Scientist: How does a binder grip a surface where small alanines and a proline offer little to hold, and long, charged arginines and glutamates lie all around? That is the problem at this site on a GNAT superfamily N-acetyltransferase from Halomonas.

The target sequence is MTIRFRQATKADAEALAGLMGQLGYAHGPDGVSDNLAAMVARGDAVIVAEGERGIVGCVSAILDVRLAEGRCGEIVSLVVTQTSRGAGLGAELVAAAEAWLRPRTDRIRVRANVTREAAHAFYRRQGYRLDKRQCLLVKSLEERGVSP

The starting design, a 93-residue minibinder, is MRSDKEKAPEYLELVDKYEKVVEEIFGKAGQKPSEELYMHLNWLRENAENSKMFKQLFKQLLVFFQINAPEPYKDEAEKRIKEFKEEYKKIEQ

Folding the sequences together gives this model.
Amino acid sequence: MTIRFRQATKADAEALAGLMGQLGYAHGPDGVSDNLAAMVARGDAVIVAEGERGIVGCVSAILDVRLAEGRCGEIVSLVVTQTSRGAGLGAELVAAAEAWLRPRTDRIRVRANVTREAAHAFYRRQGYRLDKRQCLLVKSLEERGVSP
Amino acid sequence: MRSDKEKAPEYLELVDKYEKVVEEIFGKAGQKPSEELYMHLNWLRENAENSKMFKQLFKQLLVFFQINAPEPYKDEAEKRIKEFKEEYKKIEQ
């Protein structure tokens, strides 16, 4: 069985929404479809792994450019169907993202929740090492409320 | 089992061979390979004496080529990628 890697297009939105739903994401399909369209329009890397029965995995990456830090690639998401796990598909998707990033920058990061030990182990096997831990602080802009 | 230094000439020969294949496929489409694709080929040459890094870069080149080959020739590119993988395995043996 041959897996093909290619850039995602707008035509893939339904399949990707289905993949995300099968993997337990809480968002509706329209949210996933809108996000894909925006990512493709922005020129992000959205690379799909396609098997005989359709899309079995996806990786997305960006070139993050900051005034102080300069250019750093980031693998933003990596999703693989459970039926394709154990075949090295995740590592191949990471290699695809790295191939896209390598001409664009000399550094790549990935962010994984500190509680996700399996993800940390997976990325260490791909040559990533712990750099830092950060707190994520969020604020909603759509709701008005008196908060403590 | 051969050392990384002993394999390096065969790795370099593999890269030279497949640079020609890449140029042939793009040429059929009236195109030249991108600067990025040549960067991938050159990174392999620079690491021919480091088999672990070469393997990583080889995977990156193959997927980059698969994604970026001209549309009318993507099936041919896939076929040649399989040939590249087979030749690489022979060097590793």

Colleague: Every structure and outcome here is computed, so real binding may differ. The binder's second helix lies against target Ala99 to Arg104. Its third spans the target's helix and the strand around Phe5, and its fourth offers acidic side chains to target Arg4.

Scientist: What happens with Glu36Asp and Ile67Val on the binder?

Colleague: Predicted binding is weaker. Glu36, in the second helix, rests on target Pro103 and forms a salt bridge with Arg104. Ile67, in the third, touches target Phe5, Arg6 and Ile47. Each loses a carbon, which may cost reach, but the variant has no reliable placement, so its contacts are unknown.

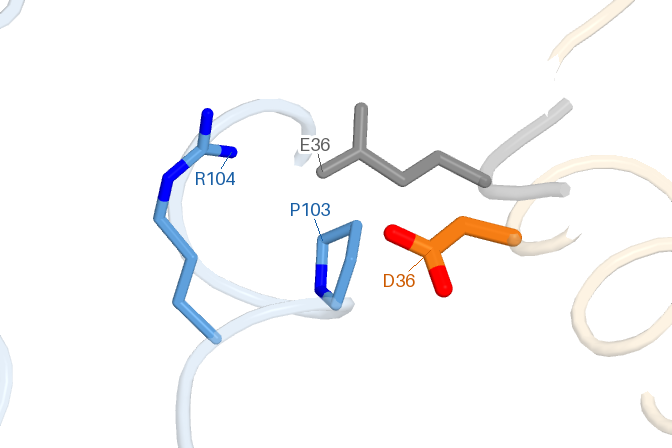
Glu36Asp near target Pro103 and Arg104, overlaid on the earlier pose, with the old side chain gray, the new one orange and target residues blue. Throughout, dashed lines are the polar contacts of just the one model drawn; the text follows the consensus of the predictions, so the two can differ.

Scientist: What about Val63Lys with Lys82Arg?

Colleague: Predicted affinity falls, and the binding geometry is uncertain. Val63, in the third helix, sits against target Phe5 and Ala96, a nonpolar patch likely to suit a charge poorly. Lys82, in the fourth, only grazes target Thr2.

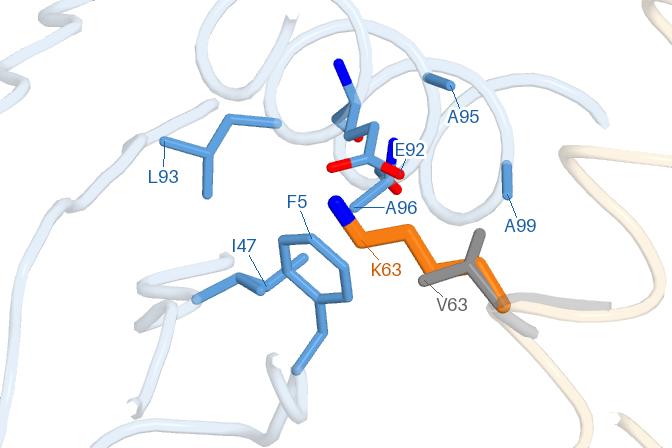
Val63Lys overlaid on the earlier pose, near target Phe5 and Ala96.

Scientist: And Phe64Trp with Ile67Ser?

Colleague: The pair is predicted to diminish binding. Phe64 covers target Ala99, where tryptophan may be too bulky, while serine gives up most of Ile67's hydrophobic surface. With no dependable structure, both explanations are inferences.

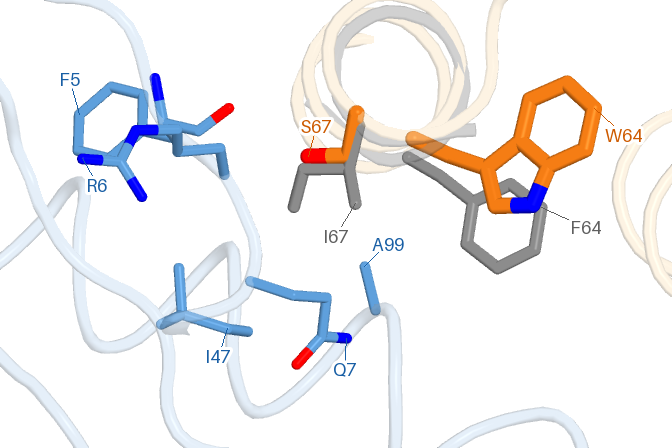
Ile67Ser and Phe64Trp overlaid on the earlier pose, near target Phe5, Ile47 and Ala99.

Scientist: How do His40Met and Phe64Arg fare?

Colleague: Predicted binding is weaker, with no settled arrangement. His40, in the second helix, hydrogen bonds to the backbone of target Ala99 and leans on Arg102. Methionine cannot donate that bond, and arginine at 64 brings charge to an alanine contact.

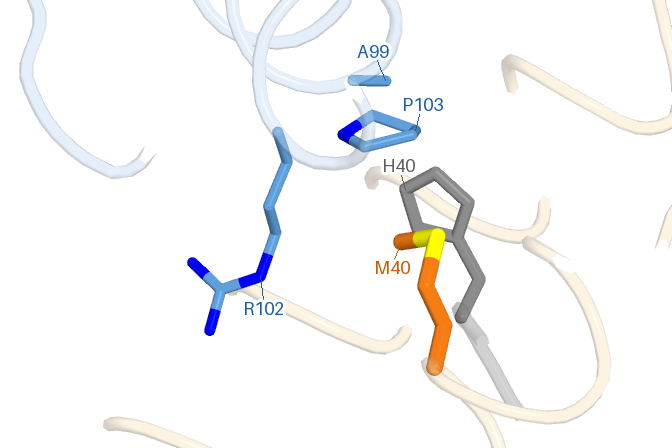
His40Met overlaid on the earlier pose, beside target Ala99 and Arg102.

Scientist: The next step is Glu36Leu with Glu78Asp.

Colleague: Predicted affinity falls. Leucine cannot replace Glu36's salt bridge to target Arg104. Glu78, in the fourth helix, pairs with target Arg4, and aspartate keeps that charge on a shorter arm. The complex is too uncertain to show whether it reaches.

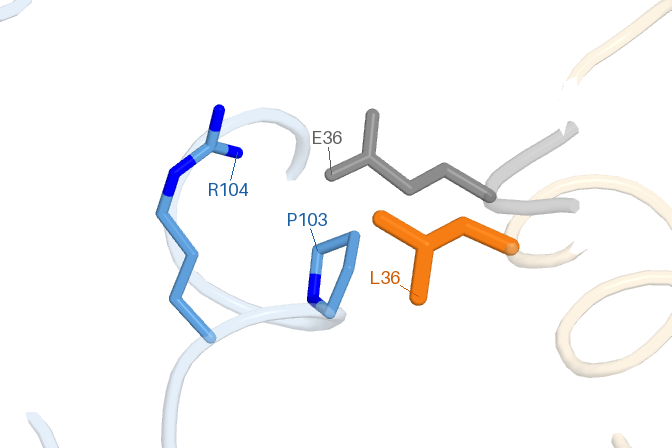
Glu36Leu overlaid on the earlier pose, beside target Pro103 and Arg104.

Scientist: What do Trp43Ser and Gln60Phe do?

Colleague: They are predicted to diminish binding, and no clear placement emerges. Trp43, in the second helix, lays its broad ring against target Arg102 and Pro103, which serine cannot cover. Gln60, in the third, hydrogen bonds to target Glu98, which phenylalanine cannot do. The starting design remains the running best.

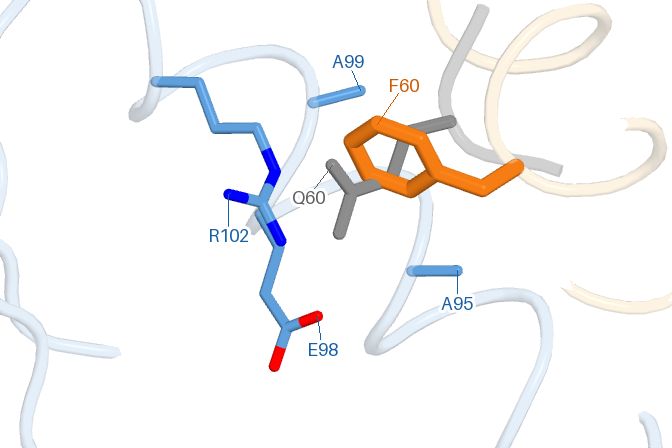
Gln60Phe with target Glu98, Ala99 and Arg102.

Scientist: And Met53Lys with Pro72Glu?

Colleague: Predicted binding is much stronger, and this becomes the running best. Neither Met53, in the third helix, nor Pro72, in a loop, had a steady target contact. Glu72 still has none, and Lys53 lies near target Arg102, where like charges should repel, so these contacts don't explain the gain. Elsewhere in this design, Gln60 also hydrogen bonds to target Arg102, and Lys82 to target Thr2.

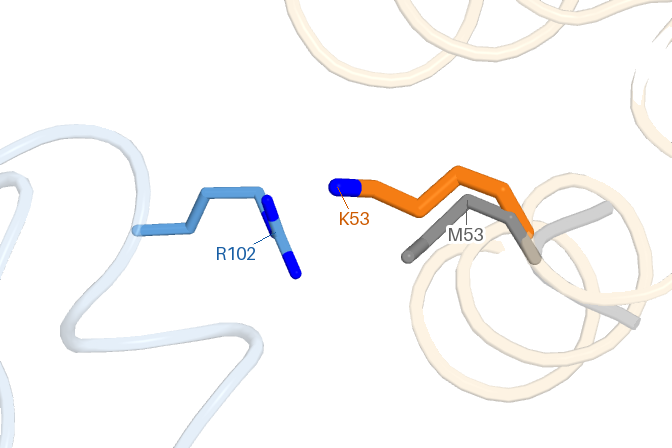
Met53Lys near target Arg102.

Scientist: From there, what about Met39Gln, Gln56Ser, Gln60Ala and Lys74Arg?

Colleague: Predicted affinity falls sharply, leaving the geometry unresolved. Alanine cannot make Gln60's hydrogen bonds to target Glu98 and Arg102, and glutamine makes Met39's contact with target Pro103 more polar. Gln56 and Lys74 only brush the target, so they seem less likely causes.

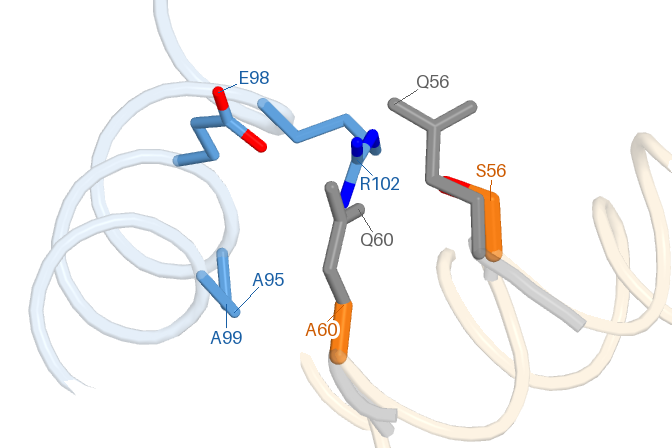
Gln60Ala and Gln56Ser with target Glu98 and Arg102.

Scientist: How about Glu36Val with Glu78Thr?

Colleague: Predicted binding is much weaker, with no trustworthy placement. The changes remove the acids facing target Arg104 and Arg4, at opposite ends of the site. Both replacements also branch close to the backbone, which helices tend to disfavor.

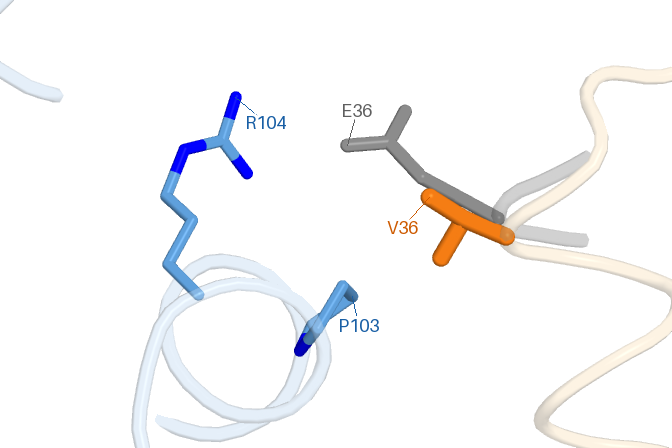
Glu36Val overlaid on the earlier pose, beside target Pro103 and Arg104.

Scientist: What follows from Glu36Met, Val63Lys, Ile67Val and Lys82Gln?

Colleague: The set is predicted to diminish binding greatly. Methionine lacks the charge for target Arg104, Lys63 again puts a charge by target Phe5, valine trims the contact at 67, and glutamine may alter the hydrogen bond to target Thr2. The complex is too poorly defined to separate these possibilities.

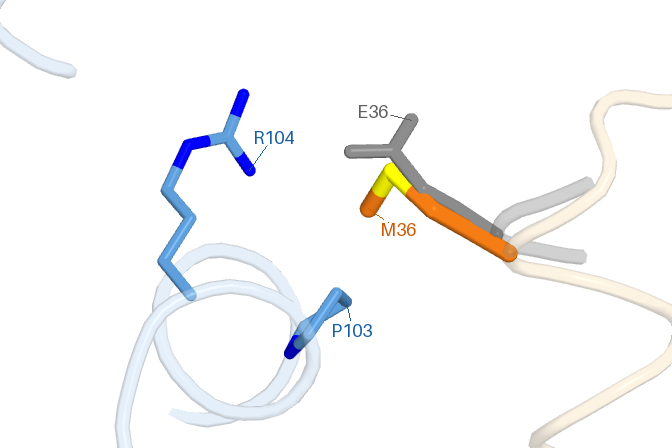
Glu36Met overlaid on the earlier pose, beside target Pro103 and Arg104.

Scientist: And Trp43Glu with Lys82Thr?

Colleague: Predicted affinity falls steeply, and the placement is unreliable. An acid near target Arg102 sounds attractive, but it sacrifices the ring covering that arginine and Pro103, which may matter more. Threonine may also be too short to reach target Thr2.

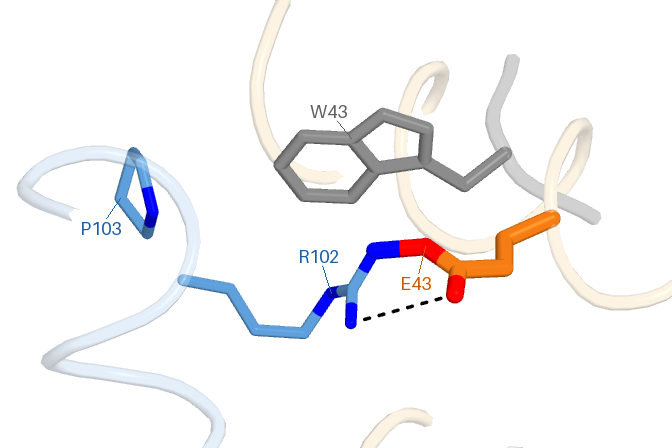
Trp43Glu with target Arg102 and Pro103.

Scientist: The next step combines Ile25Phe, Gln31Glu, Leu37Ala and Glu78Asp.

Colleague: Predicted binding is weaker. Positions 25, 31 and 37 have no steady target contact before or after. Asp78 keeps the salt bridge to target Arg4 but loses the snug contact with it. Farther off, His40 loses its hydrogen bond to target Ala99 and its contact with Arg102, and Phe64 leaves Ala99. Changes within the binder may have shifted its helices.

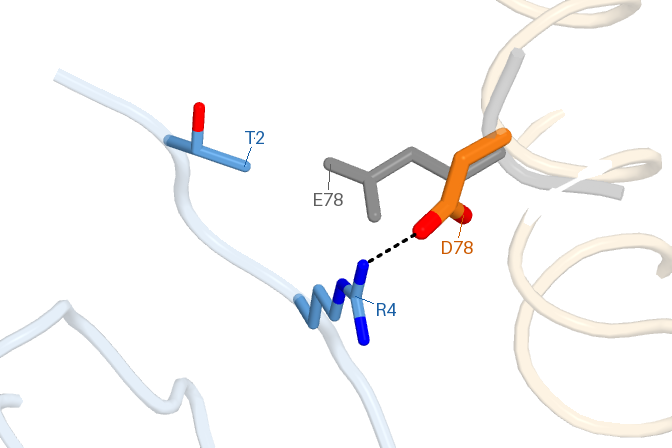
Glu78Asp with target Thr2 and Arg4.

Scientist: What about Glu36Asp, Leu57Gly, Phe64Pro and Ile67Leu?

Colleague: Predicted affinity falls a long way, with no credible arrangement. Glycine removes the side chain that Leu57 sets against target Arg102, and proline replaces the ring over target Ala99. Both tend to destabilize helices, and both land in the third. That could mask any effect of the milder changes at 36 and 67.

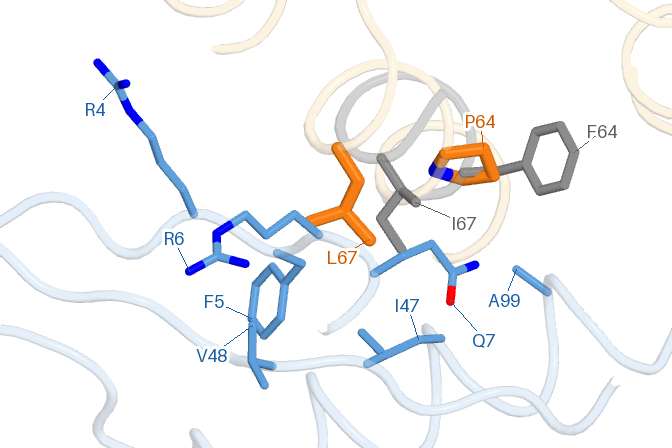
Ile67Leu and Phe64Pro overlaid on the earlier pose, near target Phe5, Ile47 and Ala99.

Scientist: How do Trp43Met and Glu78Asp fare?

Colleague: They are predicted to diminish binding markedly, and the geometry is uncertain. Methionine is hydrophobic but lacks tryptophan's flat face for target Arg102 and Pro103. Asp78 could still pair with target Arg4 in the previous step that included it, so suspicion leans toward the lost ring.

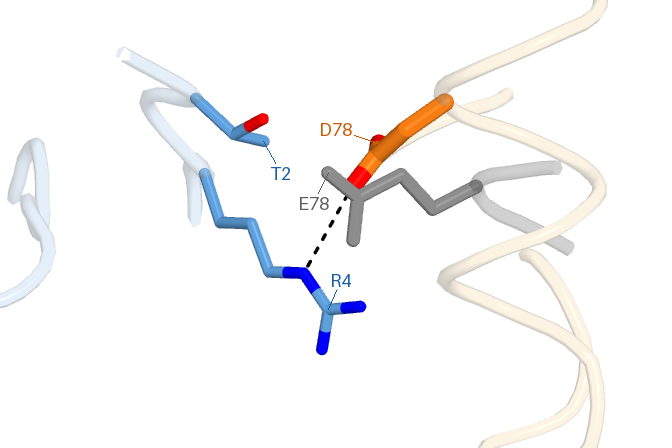
Glu78Asp with target Thr2 and Arg4.

Scientist: And His40Tyr, Ile67Gly, Asp75Tyr and Glu78Ser?

Colleague: Predicted binding is far weaker, without a dependable structure. Asp75 and Glu78 both form salt bridges with target Arg4, and both lose their charge. Glycine strips away the side chain facing target Phe5 and Ile47, while tyrosine may not fit His40's place by target Ala99.

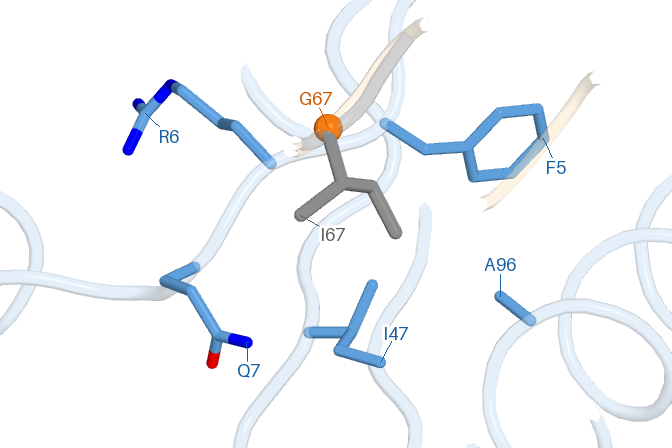
Ile67Gly overlaid on the earlier pose, near target Phe5, Arg6 and Ile47.

Scientist: What happens with Tyr18His and Val63Ile?

Colleague: Predicted affinity rises, and both carry into the new running best. Position 18, in the first helix, has no steady target contact either way. Ile63 keeps valine's contacts with target Phe5 and Ala96 and adds Ala95, which binder Lys59 now touches too. Fuller nonpolar coverage plausibly helps, though His18 may contribute. The gain comes despite Glu36 losing its salt bridge to target Arg104.

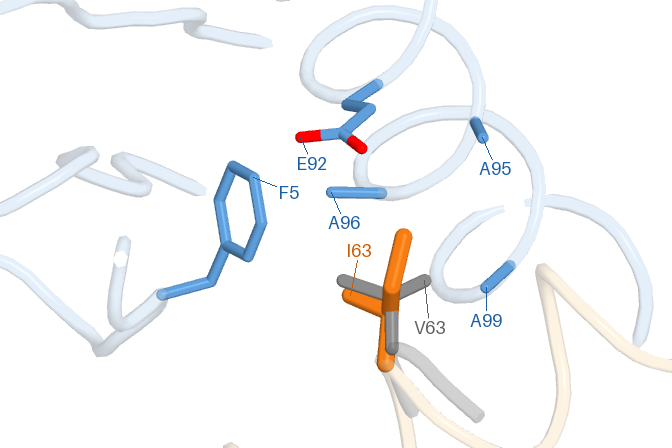
Val63Ile with target Phe5, Ala95 and Ala96.

Scientist: On that design, what about Asp4Glu, Lys59Met, Leu62Thr and Phe84Leu?

Colleague: These are predicted to boost binding, and all join the running best. Met59, in the third helix, keeps lysine's contact with target Ala95 and adds Glu92, perhaps lying along that glutamate's nonpolar stem. The other changed positions make no steady contact. Ile63 now reaches target Glu92 and Glu36 regains its salt bridge, while Ile67 loses a contact with target Gln7. No single change can take the credit.

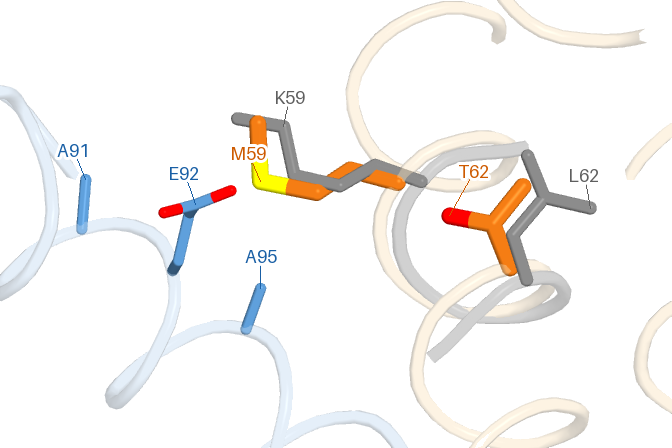
Lys59Met and Leu62Thr with target Ala91, Glu92 and Ala95.

Scientist: And Ile63Val with Phe64Leu?

Colleague: Predicted binding is much weaker. Val63 retains target Phe5 and Ala96 but loses Glu92, and Leu64 hardly reaches target Ala99. The second helix loses Glu36's salt bridge, Met39's contact with target Pro103 and His40's hydrogen bond. Met59 gains target Ala91 and binder Lys85 pairs with target Glu92, without making up the loss. The smaller side chains may let the binder tilt.

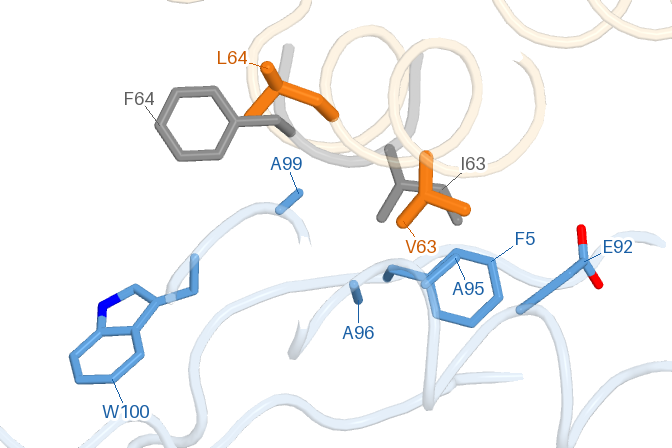
Ile63Val and Phe64Leu with target Phe5, Glu92, Ala96 and Ala99.

Scientist: Which design is best overall?

Colleague: The one carrying Asp4Glu, Tyr18His, Met53Lys, Lys59Met, Leu62Thr, Val63Ile, Pro72Glu and Phe84Leu. Its predicted binding is much stronger than the starting design's, and its interface is modelled with confidence.

Its sequence is MRSEKEKAPEYLELVDKHEKVVEEIFGKAGQKPSEELYMHLNWLRENAENSKKFKQLFMQLTIFFQINAPEEYKDEAEKRIKELKEEYKKIEQ

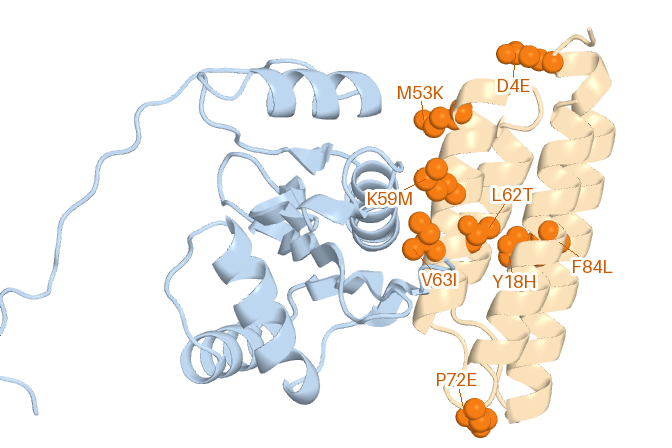
The final complex, with the target pale blue, the binder pale orange and side chains that differ from the start as orange spheres.

Scientist: So what does this target want from a binder?

Colleague: The predictions favor substantial hydrophobic side chains over its small residues and exposed strand: Met59 at target Glu92 and Ala95, Ile63 at Phe5 and Ala96, Phe64 at Ala99, and Ile67 at Phe5 and Ile47. Binder Met39, Trp43 and Leu57 cover target Arg102 and Pro103.

Around these, they favor hydrogen bonds from His40 to the backbone of target Ala99, Gln60 to target Glu98 and Arg102, and Gln66 to the backbone of target Phe5. Acids suit the edges, with Glu36 facing target Arg104, and Asp75 and Glu78 facing target Arg4. Lys53 and Glu72 are worth keeping together, though their benefit is unexplained.

The predictions argue against shrinking the hydrophobic contacts, putting charge at 43, 63 or 64, removing the edge acids, or placing glycine or proline in the third helix. Since the changes always came in groups, each preference for a single position remains an inference.